The target is methylated-DNA--[protein]-cysteine S-methyltransferase from Aurantimonadaceae.

Target sequence: MVETFFLERQRTPIGQLVLLTDADDRLRVADWVDYEVRMHRRLFLQYGSVAIDARAGRSAAYCAFEAYFAGEVGALSSLPVRMNGTPFQCSVWNELLRIPVGTTITYGELARRIGRPTAFRAVGSANGLNTINIVVPCHRVVGANASLTGYGSGLSRKQWLLDHESGRPTMFG

Starting nanobody, numbered sequentially rather than by an antibody scheme: QLQLVESGGGLVQAGGSMRLSCAASRNITDIFVGWHRQAPGKQRELVAKIFIDSTDYADSVKGRFTISRDNTKNTVYLQMNSLKVEDTAVYYCAAYRSVARRAYWGQGTQVTVSS

Predicted structure:
Amino acid sequence: MVETFFLERQRTPIGQLVLLTDADDRLRVADWVDYEVRMHRRLFLQYGSVAIDARAGRSAAYCAFEAYFAGEVGALSSLPVRMNGTPFQCSVWNELLRIPVGTTITYGELARRIGRPTAFRAVGSANGLNTINIVVPCHRVVGANASLTGYGSGLSRKQWLLDHESGRPTMFG
Amino acid sequence: QLQLVESGGGLVQAGGSMRLSCAASRNITDIFVGWHRQAPGKQRELVAKIFIDSTDYADSVKGRFTISRDNTKNTVYLQMNSLKVEDTAVYYCAAYRSVARRAYWGQGTQVTVSS
């Protein structure tokens, strides 16, 4: 049986988001238009073939992102999401969801929290395979000296999101 | 390291058009870039900004100015149409490299709109 996902595109200060939601209004994908090829590849790896249809009305995710970018940085925390990955990938992504808005942790700390303290390279790889940008907050994981390395949607976006969530002035203002 | 060079300024009559260019010494695809202006006796103000496909404009220039980029030339443009005397200013290109947490500024180019 082929699942059906519903497509929305949303303009933001840091580019256009592609949102895919399911019939229960759960967010399945949030990725950037400039990475749409990787988005489709990852979608296939997680779910196989899916039908993608237009959506009637706006999803809860679209509305929550609108509020998030308008300054309500906590607006994404209650969104229902669904992901499909290996047990290790899911353990990483589930731990990411526990990182509070406006805070960061290191890759080493993330590895410790999932009970794999020496697996920081594998943790970094799983962090980078996150298909639900921002809501699953892979951007809140930083290097040991607060380095911004290892963000698959670009370091400029990572810095912007961290500044936005912390109440610091974003770029140019 | 990152250098910006503006060009295209000059004298233009009100109602006319002008295109400013900002050539970068490095790839600017993943960098916030903005045009600012400073009129005599005024503070420098952001006029337009671009990041990837996201653009935004000051209210005073919406509908008249268009910011765009050509990543193959590492260049950002400001197309200015329906120019007004109030648009007279030195125009500055600025880029923000998030890794360096630093804004890089060009030297500025004068735009003078005569009535």

All structures and binding effects described here were predicted by computation, not measured in a laboratory.

## Mutant 1: F32P

The binder's F32, in CDR1, rested against target residues I14, S156, W160, M171 and F172. Predicted binding after F32P was worse than that of the starting design, which remained the reference (the best design so far). The mutant could not be placed reliably on the target. Losing the aromatic ring probably cost hydrophobic packing, and proline may also have strained the backbone.

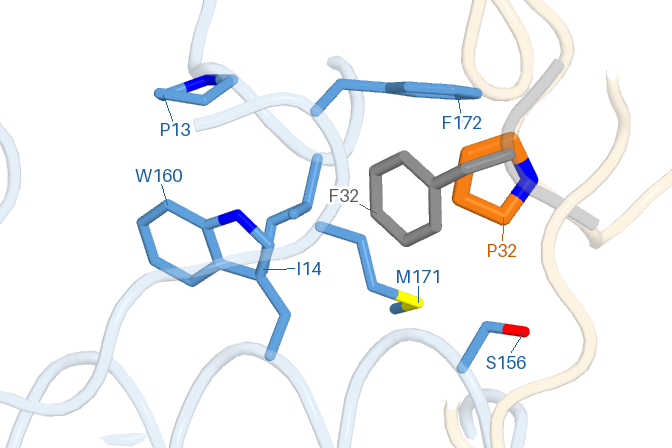
F32P, with the old side chain in gray, the new one in orange, and target residues including I14, W160 and F172 in blue. The close-ups each come from a single predicted structure, whose polar contacts are dashed; some don't hold up in repeat predictions, and the text doesn't count them.

## Mutant 2: I52Y

In CDR2, the binder's I52 lay against target D34. The modelled interaction of the I52Y mutant kept about the strength of the reference, and the edit was not retained. Tyrosine touched both D34 and R157 of the target, while binder D30 gained contact with target G154 and hydrogen bonds to the backbone of L155 and S156. These additions brought no clear benefit.

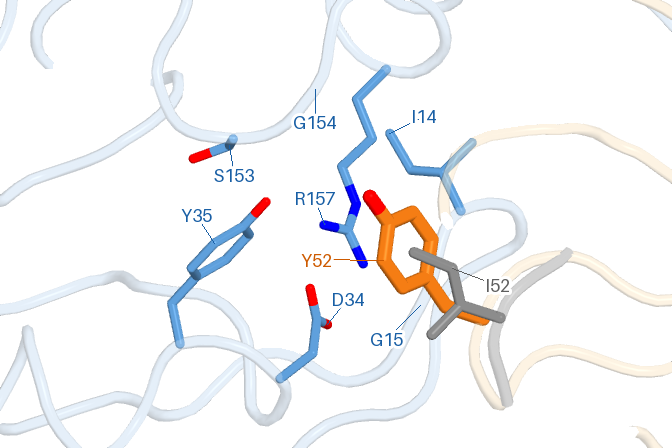
I52Y beside target residues including D34, Y35 and R157.

## Mutant 3: S54H

The binder's S54 hydrogen-bonded to the backbone of target T12 and P13. The computed effect of S54H was unfavorable for binding, so serine stayed. No dependable binding geometry emerged. A small hydroxyl group can approach a backbone closely, and the bulkier histidine ring probably could not reproduce that fit.

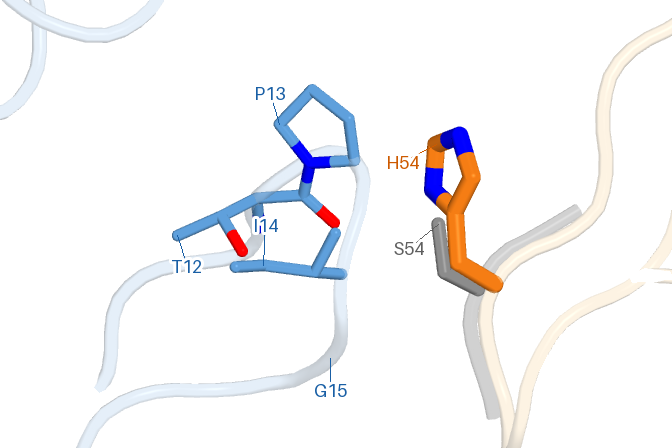
S54H next to the target loop from T12 to G15.

## Mutant 4: D53Y

The neighboring binder residue, D53, formed a hydrogen bond to the backbone of target Q16. In the prediction, D53Y rendered the binder less sticky toward the target, and it was dropped. The mutant's position on the target was uncertain. As at position 54, a large ring may have been a poor substitute for a short polar group.

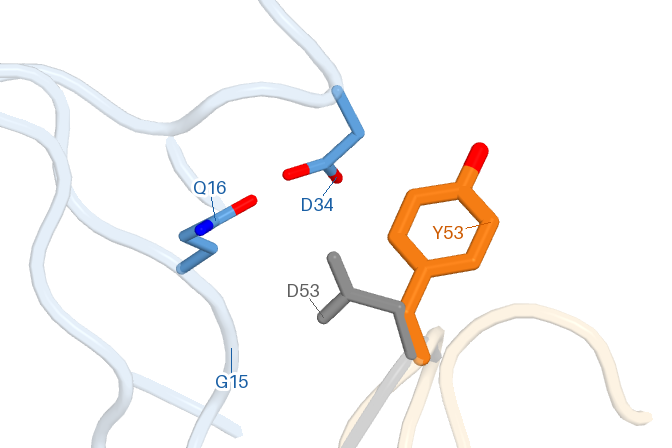
D53Y laid onto the earlier design's pose, with target G15, Q16 and D34.

## Mutant 5: T29R

The binder's T29, in CDR1, had no persistent partner on the target. Introducing T29R improved the predicted affinity, and this mutant became the reference. Arginine also lacked a stable contact in this model, so direct contacts did not explain the gain. Longer-range attraction to acidic target residues was one possibility.

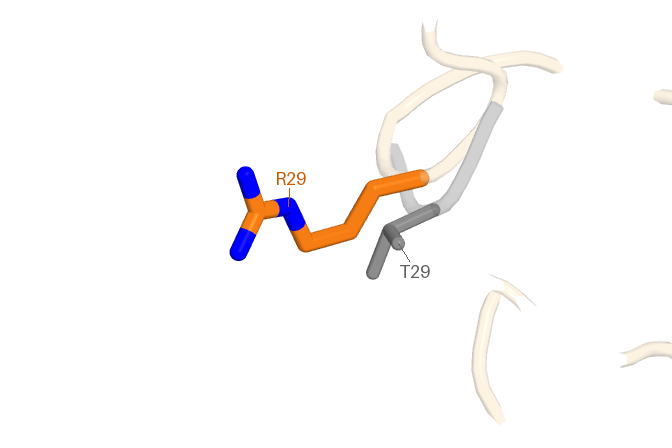
T29R, with no target residue close enough to be drawn.

## Mutant 6: F51Q

F51, in the binder's CDR2, packed against target I14, S156 and R157. The F51Q mutant was expected to bind far less tightly than the reference and was discarded. It yielded no trustworthy arrangement of the complex. Flexible, polar glutamine probably could not replace the broad nonpolar face that phenylalanine offered to this patch.

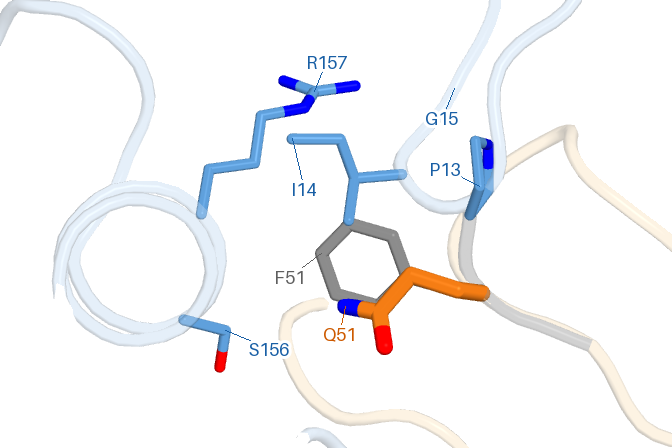
F51Q laid onto the earlier design's pose, with target residues including I14, S156 and R157.

## Mutant 7: R97D

The binder's R97, in CDR3, made no lasting contact with the target. Computed binding after R97D was better than that of the reference, and the edit joined T29R. Aspartate found no steady partner either, but the adjacent binder residue S98 gained a hydrogen bond to the backbone of target S156. The charge reversal may have settled the loop or eased repulsion from target R157 and R168.

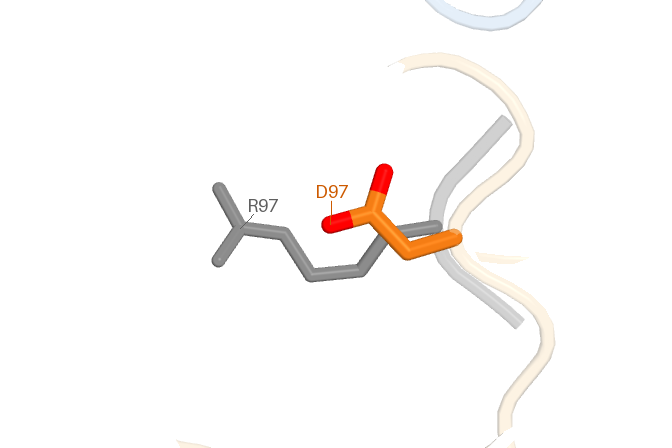
R97D, with no target residue near enough to appear.

## Mutant 8: S98I

Besides that new hydrogen bond, binder S98 touched target Q159. The modelled interaction of the S98I mutant gained strength over the reference, and the edit was carried forward. Isoleucine gave up the bond but packed against S156, Q159 and W160 on a target helix, while binder D30 gained a hydrogen bond to S156. Covering the helix with a nonpolar side chain probably outweighed the loss of the hydroxyl.

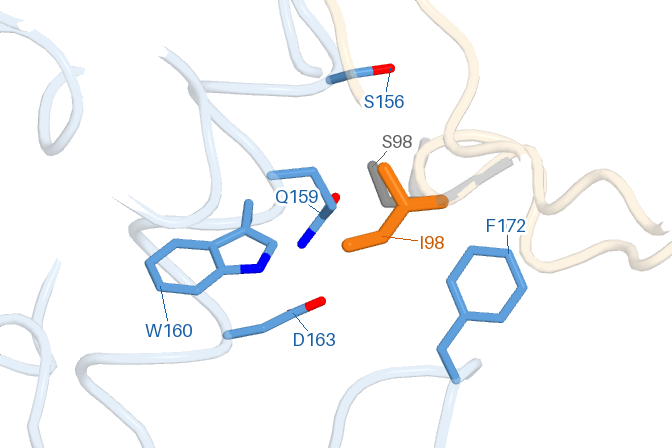
S98I with target residues including S156, Q159 and W160.

## Mutant 9: D30S

The binder's D30, in CDR1, lay against target S156 and hydrogen-bonded to it through both backbone and side chain. The predicted effect of D30S was strongly unfavorable for binding, and aspartate was kept. Only the bond from the binder's backbone survived. Serine apparently lacked the reach or the charge to stand in for the carboxylate.

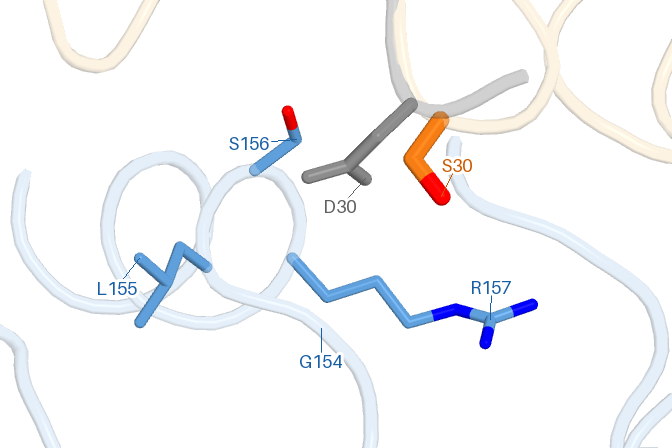
D30S beside target G154, L155, S156 and R157.

## Mutant 10: Y96L

In CDR3, binder Y96 leaned on target M171 and F172. Y96L left the modelled binder about as sticky toward the target as before, and the reference kept tyrosine. Leucine reached the same residues, suggesting that this position needed hydrophobic bulk more than a ring or a hydroxyl.

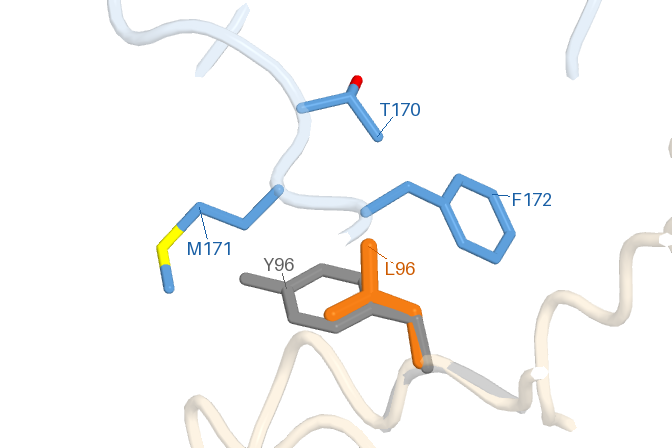
Y96L with target T170, M171 and F172.

## Mutant 11: A103E

The binder's A103, late in CDR3, only grazed target M171. Once introduced, A103E gave an improved computed affinity and was added to the reference. Glutamate merely brushed target F172 and G173. Elsewhere, binder K49 gained contact with target M171 and binder I98 with target T170, although binder D30 lost a hydrogen bond to target S156. The benefit may have come indirectly, from a better fit against the end of the target chain.

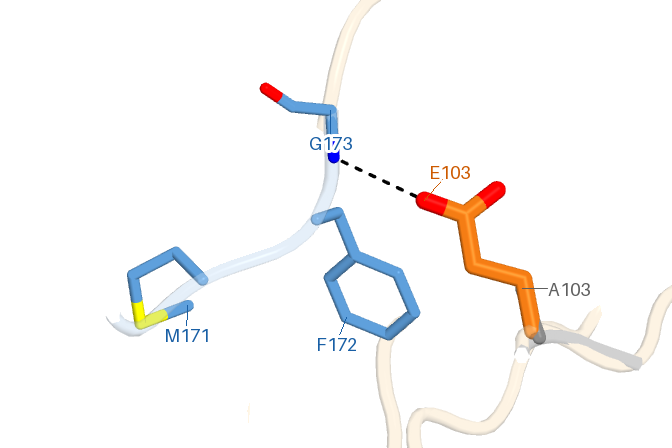
A103E near target M171, F172 and G173.

## Mutant 12: F32G

In the current reference, binder F32 contacted target I14 and W160. The F32G mutant was predicted to bind less tightly and was set aside. Glycine lost both contacts and scarcely reached target M171 and F172. Binder L46, K49 and F51 formed new contacts with that pair, while binder K49, I98 and R101 lost packing against target M171, T170 and Q159, respectively. This rearrangement apparently could not make up for the missing ring.

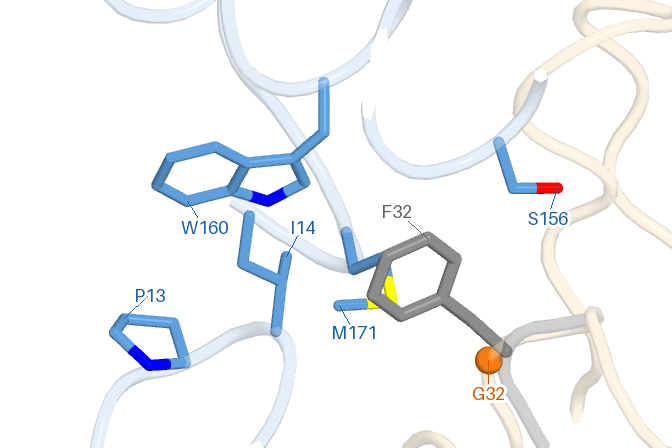
F32G among target residues including I14, S156 and W160.

## Mutant 13: D30Y

By this stage, binder D30 held target S156 only through its own backbone hydrogen bond. Predicted binding after D30Y was worse than that of the reference, which stood unchanged. Tyrosine preserved the bond, but a salt bridge now present in the reference, between binder R29 and target D34, disappeared. Together with D30S, this suggested that aspartate's charge and size helped position CDR1.

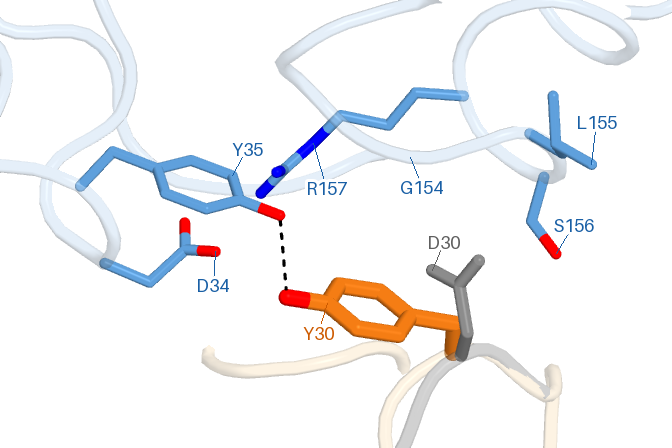
D30Y with target residues including D34, S156 and R157.

## Mutant 14: R29M

The edit R29M replaced the binder arginine that formed the salt bridge with target D34. The computed interaction lost strength against the reference, so arginine remained. Methionine made no consistent contact with the target. Because it is long but uncharged, the advantage of arginine over both methionine and threonine probably lay in its positive charge.

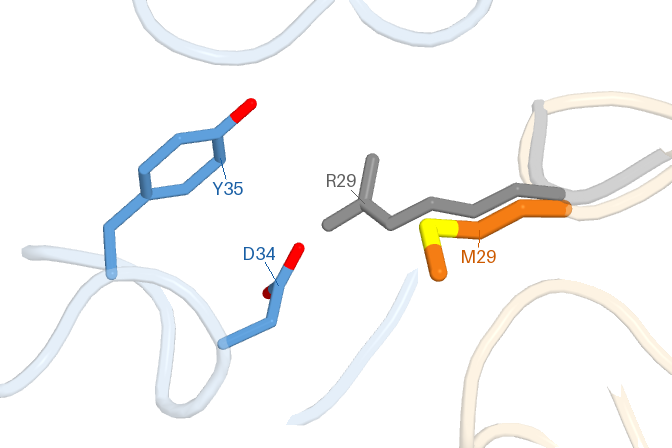
R29M near target D34 and Y35.

## Mutant 15: I98L

The binder's I98 sat against target S156, Q159, W160 and T170. The modelled effect of I98L was unfavorable for binding, and isoleucine was retained. Leucine kept Q159 and W160 but lost S156 and T170, while target F172 lost contact with binder A94 and gained it with binder F32 and K49. Since the two side chains are isomers, the position of the branch probably determined the fit.

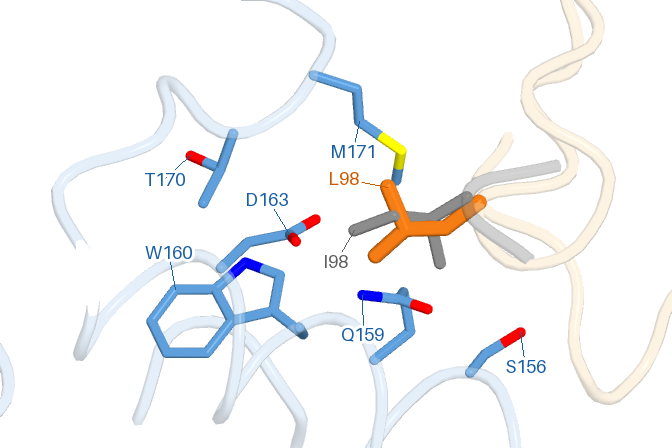
I98L with target residues including S156, Q159, W160 and T170.

## The final design and the target's preferences

The best design overall was T29R+R97D+S98I+A103E. It was predicted to bind far better than the starting design, and its interface was modelled with confidence.

Final sequence: QLQLVESGGGLVQAGGSMRLSCAASRNIRDIFVGWHRQAPGKQRELVAKIFIDSTDYADSVKGRFTISRDNTKNTVYLQMNSLKVEDTAVYYCAAYDIVARREYWGQGTQVTVSS

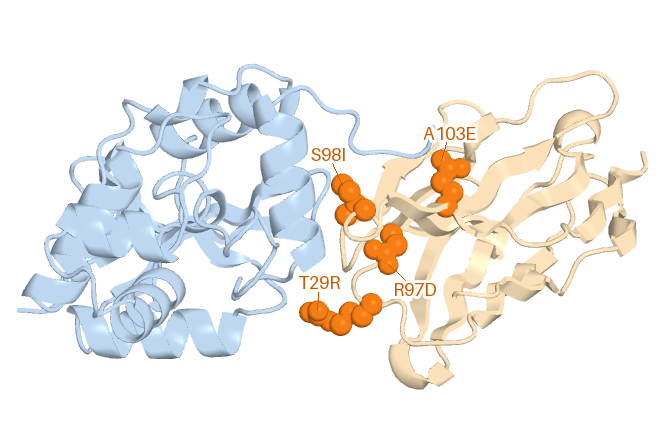
The whole final complex, with the target in pale blue, the binder in pale orange and the side chains that differ from the start as orange spheres.

The predictions favored a hydrophobic center covering target I14 and the helix bearing S156 to W160. In the binder, this meant phenylalanines at positions 32 and 51, and isoleucine in preference to serine or leucine at 98. Binder position 96, against target M171 and F172, accepted tyrosine or leucine, and position 52 accepted isoleucine or tyrosine.

Around that center, the predictions favored short polar binder residues: D30 beside target S156, and D53 and S54 along the target backbone from T12 to Q16. Charge preferences were local, with arginine at binder position 29 facing target D34, and acidic residues at binder positions 97 and 103, where they made little or no direct contact.

The changes to avoid, according to these models, were removing the central aromatic rings, putting bulky rings at the short polar positions, and neutralizing binder R29 or D30.